The target is prolyl-tRNA synthetase from Actinomycetes.

Target sequence: MTDKRNDPERFAEGAAEDAAEPAHEARDEPTTPAIEAVRAAGIEHTVTRHGRVGSLAEAAAIRGIEPRDLIKTLVVRRTEDDHVFVLVPGDRTFSWAKVRALLGTNRISMPDAEAALAVTGYERGTITPFGSRTALPVIADSHLVGRRISIGGGAHGVGLTVAGDDVIRLFDATVADISDEETRPAP

Starting binder sequence: MSKEELKKAKKDAEQDIKQTYDALKIYQKEKGPDSEESREAQEQFLKAYEALVALGLKFKFKN

Folding the sequences together gives this model.
Amino acid sequence: MTDKRNDPERFAEGAAEDAAEPAHEARDEPTTPAIEAVRAAGIEHTVTRHGRVGSLAEAAAIRGIEPRDLIKTLVVRRTEDDHVFVLVPGDRTFSWAKVRALLGTNRISMPDAEAALAVTGYERGTITPFGSRTALPVIADSHLVGRRISIGGGAHGVGLTVAGDDVIRLFDATVADISDEETRPAP
Amino acid sequence: MSKEELKKAKKDAEQDIKQTYDALKIYQKEKGPDSEESREAQEQFLKAYEALVALGLKFKFKN
Repeated sequence: MTDKRNDPERFAEGAAEDAAEPAHEARDEPTTPAIEAVRAAGIEHTVTRHGRVGSLAEAAAIRGIEPRDLIKTLVVRRTEDDHVFVLVPGDRTFSWAKVRALLGTNRISMPDAEAALAVTGYERGTITPFGSRTALPVIADSHLVGRRISIGGGAHGVGLTVAGDDVIRLFDATVADISDEETRPAP
Repeated sequence: MSKEELKKAKKDAEQDIKQTYDALKIYQKEKGPDSEESREAQEQFLKAYEALVALGLKFKFKN
């Protein structure tokens, strides 16, 4: 099956874009709901901004971090009006099997970009739990525990560097093993 | 499970998760998050966490 509508990484940060610009501190640049939310939460954080990137690896390099610390925020739908965020390390792949087992249902899917925007307030490639229009439950991959991570900042080329444990605490996240080591299909 | 056995199981789970969480953070700091020691500590923490949650308890994560 090659239906891209069910690709769990179609909303992943680092999708192909034009030439990248170096990351910088963004104190005086436009804000996002995510930036405002992390500031209001009062947790230690850094806002980084950079130009468009062609890959997750490029985004990680510009931010000065390893791919495993750049966290993908995926939206998963259980039923028509029931969505969850799933936080996955950049060097791992969302596991349908593990998430189905965790949630106790085989009926999960990925909403399209328009539905995800309606639920979260964020465009494809910018999705983050911070400042989301709807307060969705969060599932955090167990690899976030104890690590300093970069998560989406609500706009293209914007990242929020925070402690994984702060994200887990702030969103009362379910911690679970829900990803697989990244692999490439054999030809 | 009796009420007394359940109470003991909850105390044991709370102690176990605290010990495994502390160990995980120590290994991540001293050996790096990708070390074999950190990976094993992460597995032990996750087992302790799942046991805690199965008993209806919550764990308070701290930075």

All structures and outcomes described here are computed predictions of the binding interface, not measurements.

The first mutant changes the binder's Gln42 to Leu and Phe61 to Leu, and the predicted interaction is severely undermined. Gln42, in helix 2, hydrogen bonds to target Ser142. Phe61, in the C-terminal loop, lies against target Val145, Asp165, Ile168 and Val175. Leucine supplies neither the amide nor the broad ring, but the mutant cannot be placed reliably, so we cannot tell which loss matters. The starting sequence remains the working design.

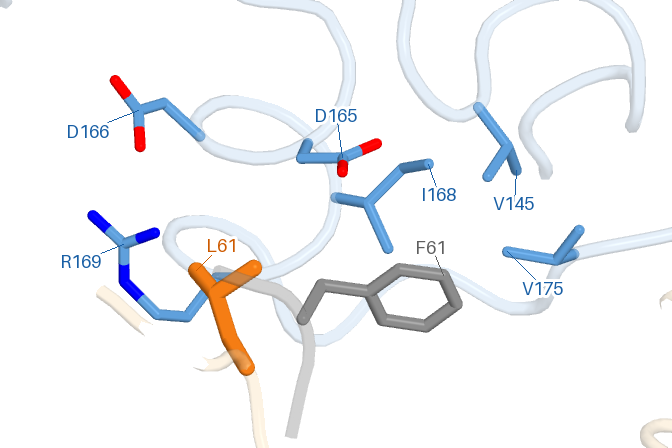
Binder Phe61 to Leu, overlaid on the earlier pose, with the old side chain gray, the new one orange and target residues, including Val145, Ile168 and Val175, blue. The close-ups each come from a single predicted structure, whose polar contacts are dashed; the discussion ignores those that don't recur across predictions.

Predicted binding after Gln28 to Gly and Phe61 to Asn is far worse than that of the working design. Gln28, in binder helix 1, hydrogen bonds to the backbone of target Val145. Glycine removes that side chain and tends to loosen helices, while asparagine puts a polar group against a largely hydrophobic patch. Either could explain why no dependable pose emerges.

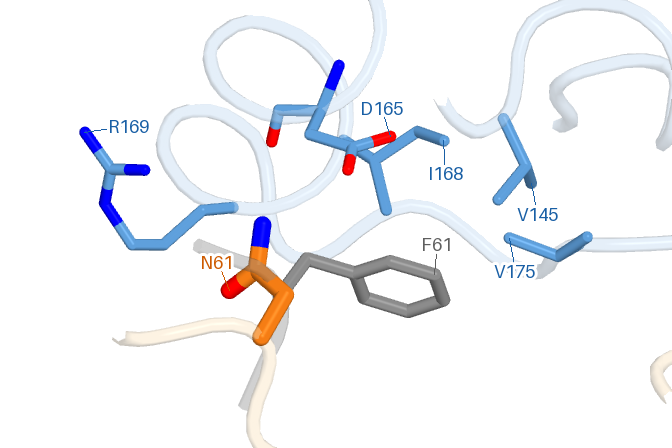
Binder Phe61 to Asn on the earlier pose, near target Val145, Asp165, Ile168 and Val175.

The mutant with Pro33 to Tyr and Asn63 to His is computed to be strongly detrimental. In the loop between the binder's helices, Tyr33 keeps proline's contact with target Arg147 and adds a hydrogen bond to Asp69. At the C-terminus, however, His63 gives up target Ala163 and Asp166 and only grazes Arg169, which loses its hydrogen bond to the binder's Phe61 backbone. These losses may outweigh the new bond.

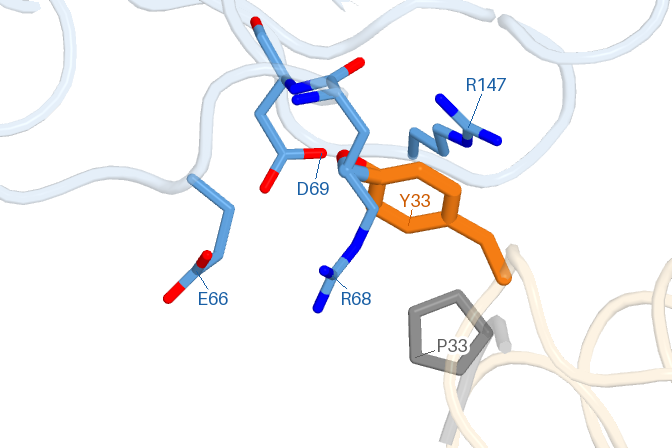
Binder Pro33 to Tyr, with target Glu66, Arg68, Asp69 and Arg147.

With Phe61 to Tyr and Lys62 to Gln, the modelled interaction is greatly weakened. Tyr61 keeps the hydrophobic contacts and hydrogen bonds to target Asp165, while binder position 62 has little contact to lose. But the pose shifts, breaking the bonds from binder Tyr21 to target Asp165 and from binder Gln28 to the target backbone. Perhaps the two tyrosines compete for one carboxylate.

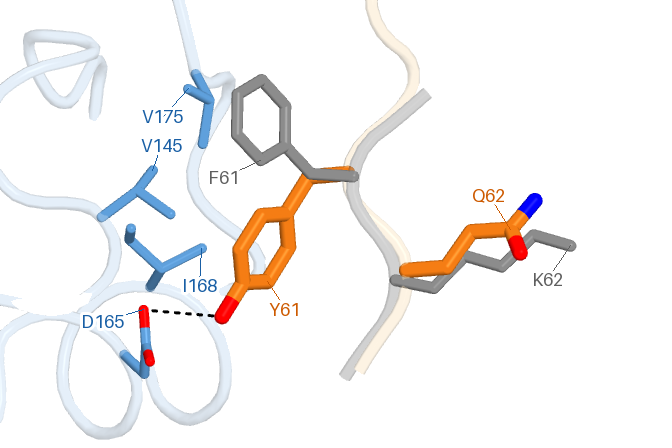
Binder Phe61 to Tyr and Lys62 to Gln, with the old binder overlaid on the new pose, beside target Val145, Asp165, Ile168 and Val175.

After Glu50 to Lys and Phe61 to Ile, binding is predicted to be better than that of the working design. Binder position 50, in helix 2, has no lasting target contact in either form. Ile61 touches less than phenylalanine does, keeping only target Asp165 and Ile168. The binder shifts: Leu24 reaches target Gly146, Gln28 moves its hydrogen bond to that glycine's backbone, and Pro33 meets target Arg148, although Lys25 loses its salt bridge to target Asp165. Isoleucine's compact, branched shape may allow better seating, but neither mutation is tested alone. Both enter the working design.

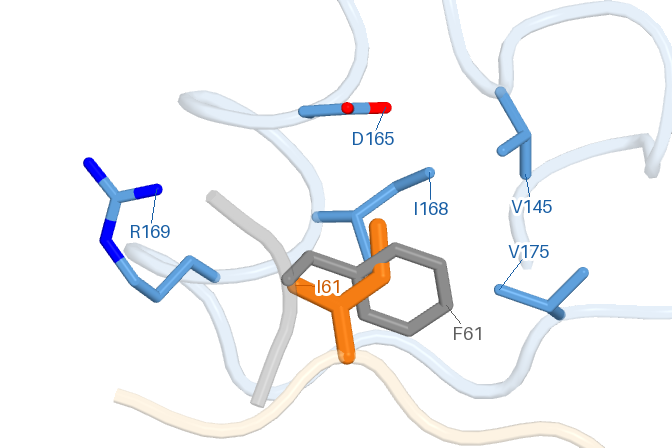
Binder Phe61 to Ile, with target Val145, Asp165, Ile168, Arg169 and Val175.

For Phe45 to His with Phe59 to Tyr, the predicted effect is very harmful. Both binder phenylalanines rest on target Val145, Phe45 from helix 2 and Phe59 from the C-terminal loop, where it also covers target Val175. The replacements are aromatic but more polar, and burying polar atoms against valines is costly. That may be why the mutant finds no convincing position.

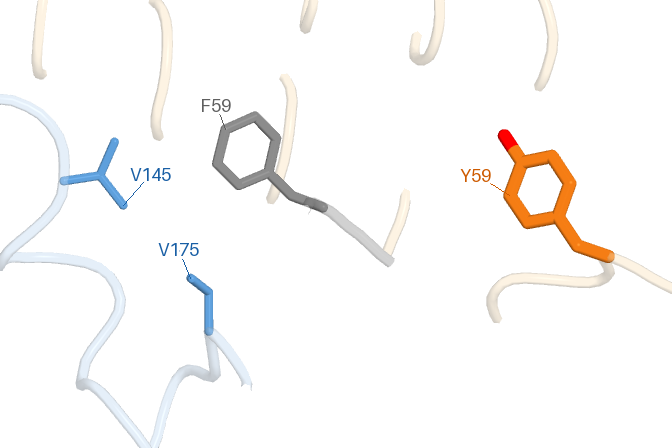
Binder Phe59 to Tyr on the earlier pose, next to target Val145 and Val175.

Owing to Asp16 to Asn and Tyr27 to Ala, the predicted interaction is reinforced. Both positions lie in binder helix 1, and neither touches the target consistently before or after, so the contacts do not explain the gain. Both mutations are carried forward.

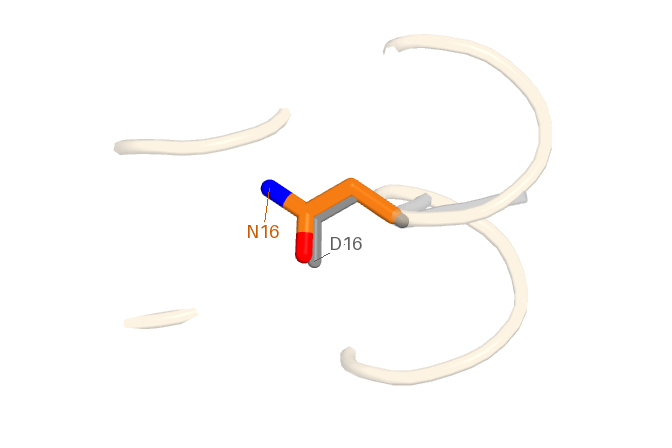
Binder Asp16 to Asn, with no target residue near enough to draw.

Expected binding after Gln42 to Arg and Tyr49 to Phe falls far below that of the working design. In the current pose, binder Gln42 hydrogen bonds to target Arg68 and Arg147 and to the backbone of His143 and Val145. Arg42 still bonds to the backbone but brings a positive charge beside target Arg147, a plausible source of repulsion. Farther along binder helix 2, Phe49 keeps the ring's packing but loses the hydroxyl's bond to the backbone of target Val175.

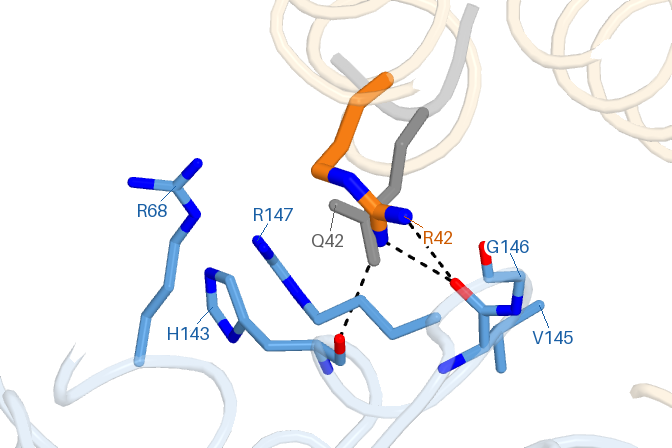
Binder Gln42 to Arg, among target Arg68, His143, Val145, Gly146 and Arg147.

Combining Asp34 to Ser with Leu46 to Ile is predicted to be highly detrimental. Asp34, in the binder's central loop, forms a salt bridge with target Arg148, whereas the short, neutral serine makes no stable contact. In helix 2, Ile46 touches target Ser142 and His143 just as leucine does. The salt bridge is the visible loss, though a beta-branched residue may also suit the helix less well.

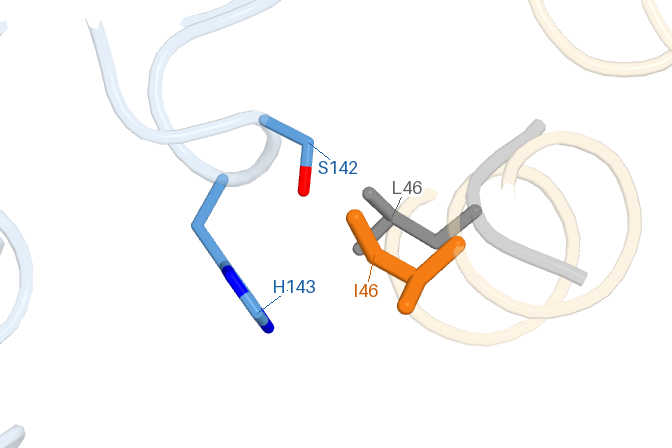
Binder Leu46 to Ile, against target Ser142 and His143.

Changing Tyr21 to Val and Asp34 to Leu sharply undermines the computed interaction. Tyr21, in binder helix 1, does two jobs, covering target Val145 and hydrogen bonding to Asp165. Valine has neither the reach nor the hydroxyl, and Leu34 cannot form a salt bridge with target Arg148. With two polar links removed together, the prediction offers no trustworthy complex.

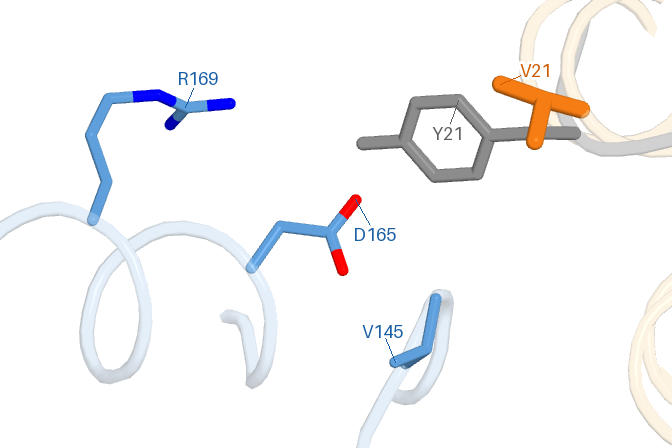
Binder Tyr21 to Val on the earlier pose, near target Val145, Asp165 and Arg169.

With Gln28 to Ile and Gln42 to Tyr, predicted binding is much poorer than that of the working design. Both binder glutamines hydrogen bond to the target backbone, Gln28 at Gly146 and Gln42 at His143 and Val145. An isoleucine side chain cannot do this, and tyrosine is probably too bulky to stand in for an amide. The mutant's placement is too uncertain to show new contacts.

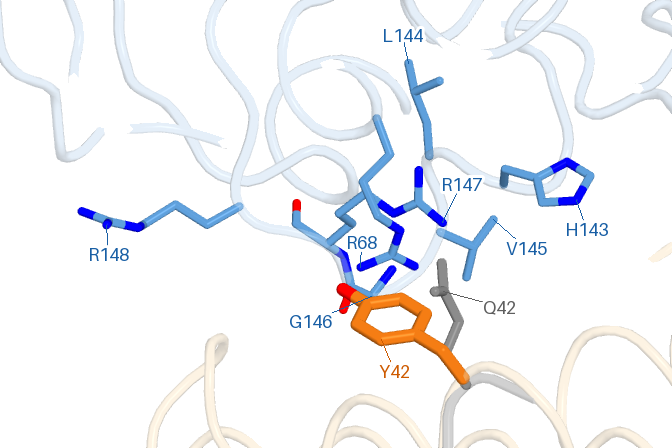
Binder Gln42 to Tyr on the earlier pose, with target Arg68 and the stretch from His143 to Arg148.

The mutant carrying Gln28 to Ser and Arg39 to Glu is computed to make little difference. In binder helix 2, Arg39 pairs with target Glu66 but sits near the like-charged Arg68; Glu39 pairs with Arg68 instead. Binder Asp34 also gains a salt bridge to target Arg147. Meanwhile, Ser28 hardly reaches target Gly146, and binder Gln42 loses its bonds to both target arginines. Gains and losses appear to cancel, and the working design is unchanged.

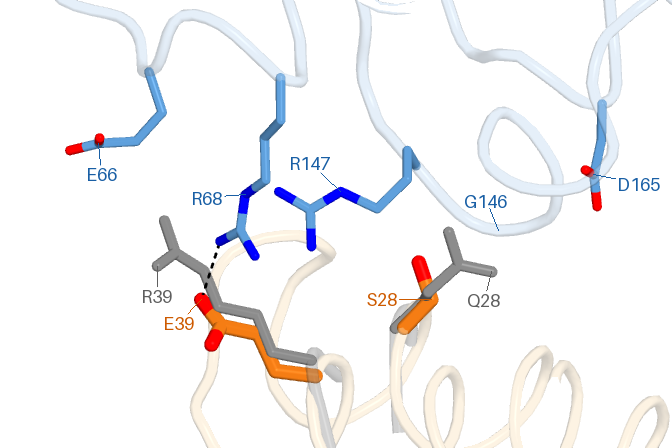
Binder Arg39 to Glu and Gln28 to Ser, with target Glu66, Arg68, Gly146 and Arg147.

As a result of Leu46 to Val and Ile61 to Glu, the predicted interaction is badly weakened. The binder adopts a different pose, with Val46 away from target Ser142 and His143 and merely brushing target Glu36 and Ala40. Glu61 holds no regular contact. A carboxylate probably suits isoleucine's old site poorly, between the target's acidic Asp165 and hydrophobic Ile168.

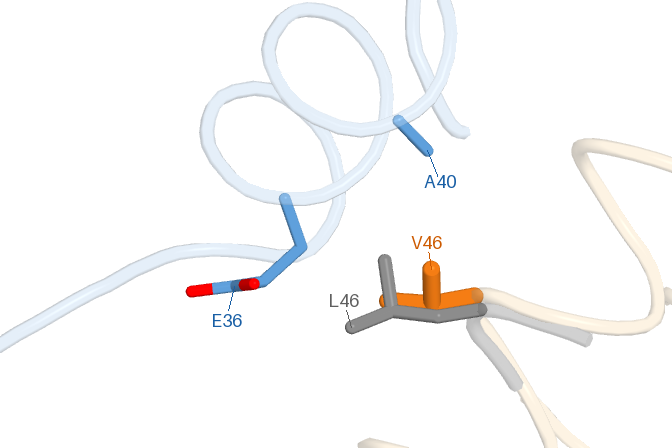
Binder Leu46 to Val, with the old binder overlaid on the new pose, near target Glu36 and Ala40.

Modelled binding after Tyr49 to Gln and Ile61 to Leu is far worse than that of the working design. Binder Tyr49 lies across target Ser142, Val175 and Ala176; Gln49 keeps only Ala176 of these and bonds to the backbone of target Asp177. As the pose shifts, Leu61 moves to another patch, including target Val84, Leu103 and Ile139, and binder Gln28 loses its bond to target Gly146. The new contacts apparently do not repay the old ones.

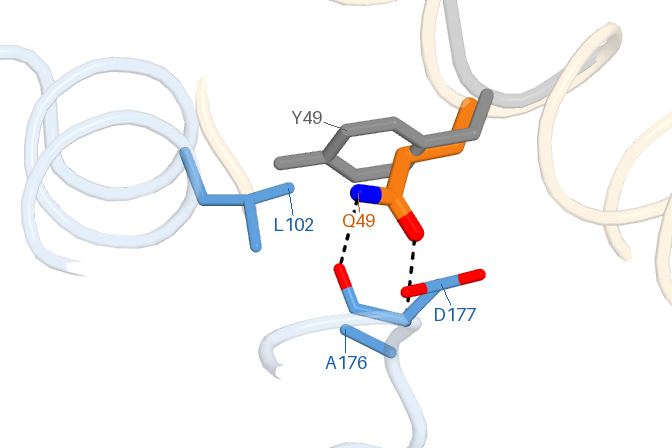
Binder Tyr49 to Gln, with the old binder overlaid on the new pose, beside target Leu102, Ala176 and Asp177.

For Tyr21 to Gln with Phe59 to His, the computed verdict is strongly unfavorable. Both original binder rings press against target Val145, and Phe59 also meets target Val175. The replacements can form hydrogen bonds but offer less hydrophobic surface. No reliable pose results, consistent with these valines needing nonpolar cover.

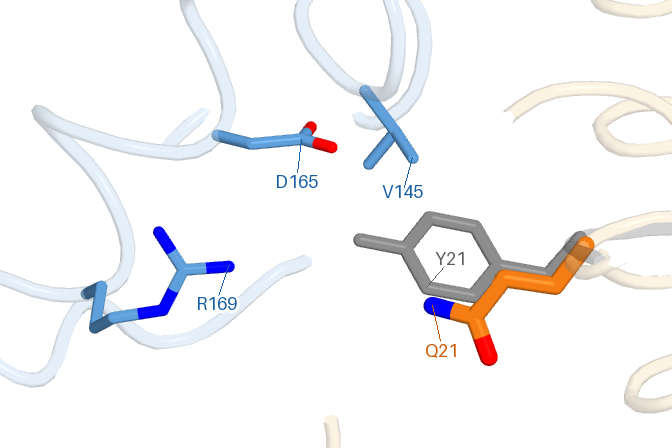
Binder Tyr21 to Gln on the earlier pose, with target Val145, Asp165 and Arg169.

Due to Tyr49 to Glu and Ile61 to Glu, the expected interaction is heavily undermined. Binder Tyr49 packs around target Val175, and Ile61 against target Asp165 and Ile168. Glutamates would bring negative charge to these partly hydrophobic sites, near target Asp177 and Asp165. Burial and repulsion are likely penalties, though there is no well-defined complex in which to check.

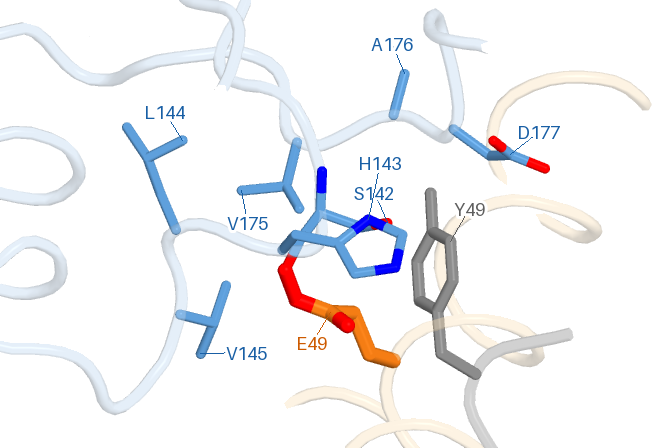
Binder Tyr49 to Glu, with target residues including Ser142, Val175, Ala176 and Asp177.

After Gln28 to Asn and Tyr49 to Phe, predicted binding is better than that of the working design. The shorter Asn28 preserves the hydrogen bond to the backbone of target Gly146. Phe49 stays on target Ser142, Val175 and Ala176 without tyrosine's hydrogen bond, and binder Gln42 loses its bond to target Arg68. The contacts do not account for the improvement, but they suggest that the ring at 49 matters more than its hydroxyl, making Arg42 the likelier liability in the earlier Phe49 mutant. Both mutations are kept.

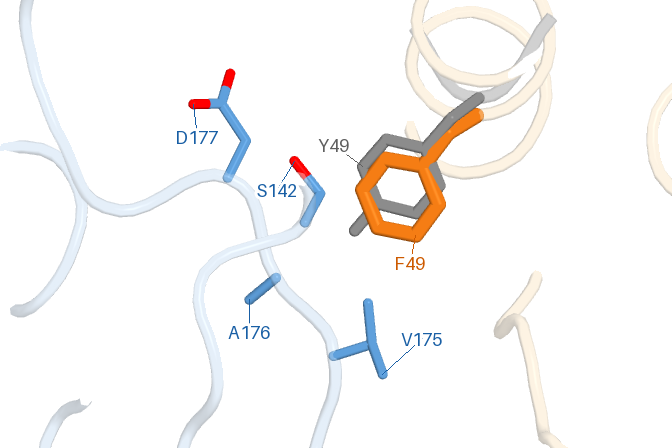
Binder Tyr49 to Phe, against target Ser142, Val175, Ala176 and Asp177.

This mutant is the best design overall, with a confidently modelled interface and predicted binding far better than at the start. It carries Asp16 to Asn, Tyr27 to Ala, Gln28 to Asn, Tyr49 to Phe, Glu50 to Lys and Phe61 to Ile.

Final binder sequence: MSKEELKKAKKDAEQNIKQTYDALKIANKEKGPDSEESREAQEQFLKAFKALVALGLKFKIKN

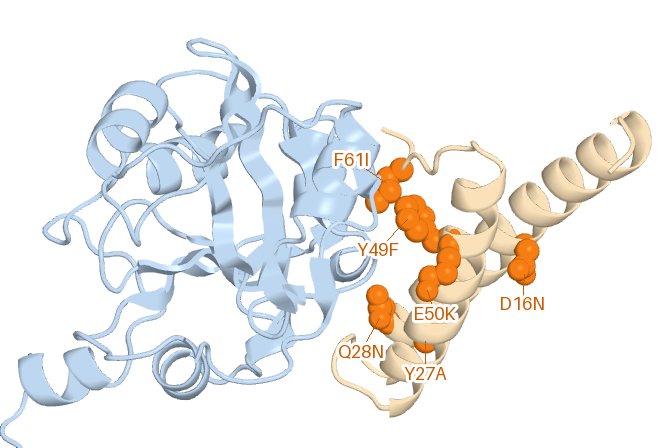
The whole final complex, with the target pale blue, the binder pale orange and side chains that differ from the start as orange spheres.

Because the mutations come in pairs, preferences at single positions are inferences. The predictions favor hydrophobic cover for target Val145 and Val175, supplied by binder Tyr21, Leu24, Phe45, Phe49 and Phe59. Beside this core, they favor Leu46 against target Ser142 and His143, and Ile61 against target Ile168. Polar links complete the interface: amides at binder positions 28 and 42 bond to the target backbone, the Tyr21 hydroxyl meets target Asp165, and an acidic residue at 34 pairs with target Arg148. Binder position 39 can find a salt bridge with either charge.

The predictions disfavor more polar replacements for the binder's core rings, glutamate at 49 or 61, and bulky, hydrophobic or positive replacements for Gln42. Even exchanges between leucine and isoleucine at 46 and 61 accompany large predicted losses, so this target appears to want the shape of a side chain preserved along with its chemistry.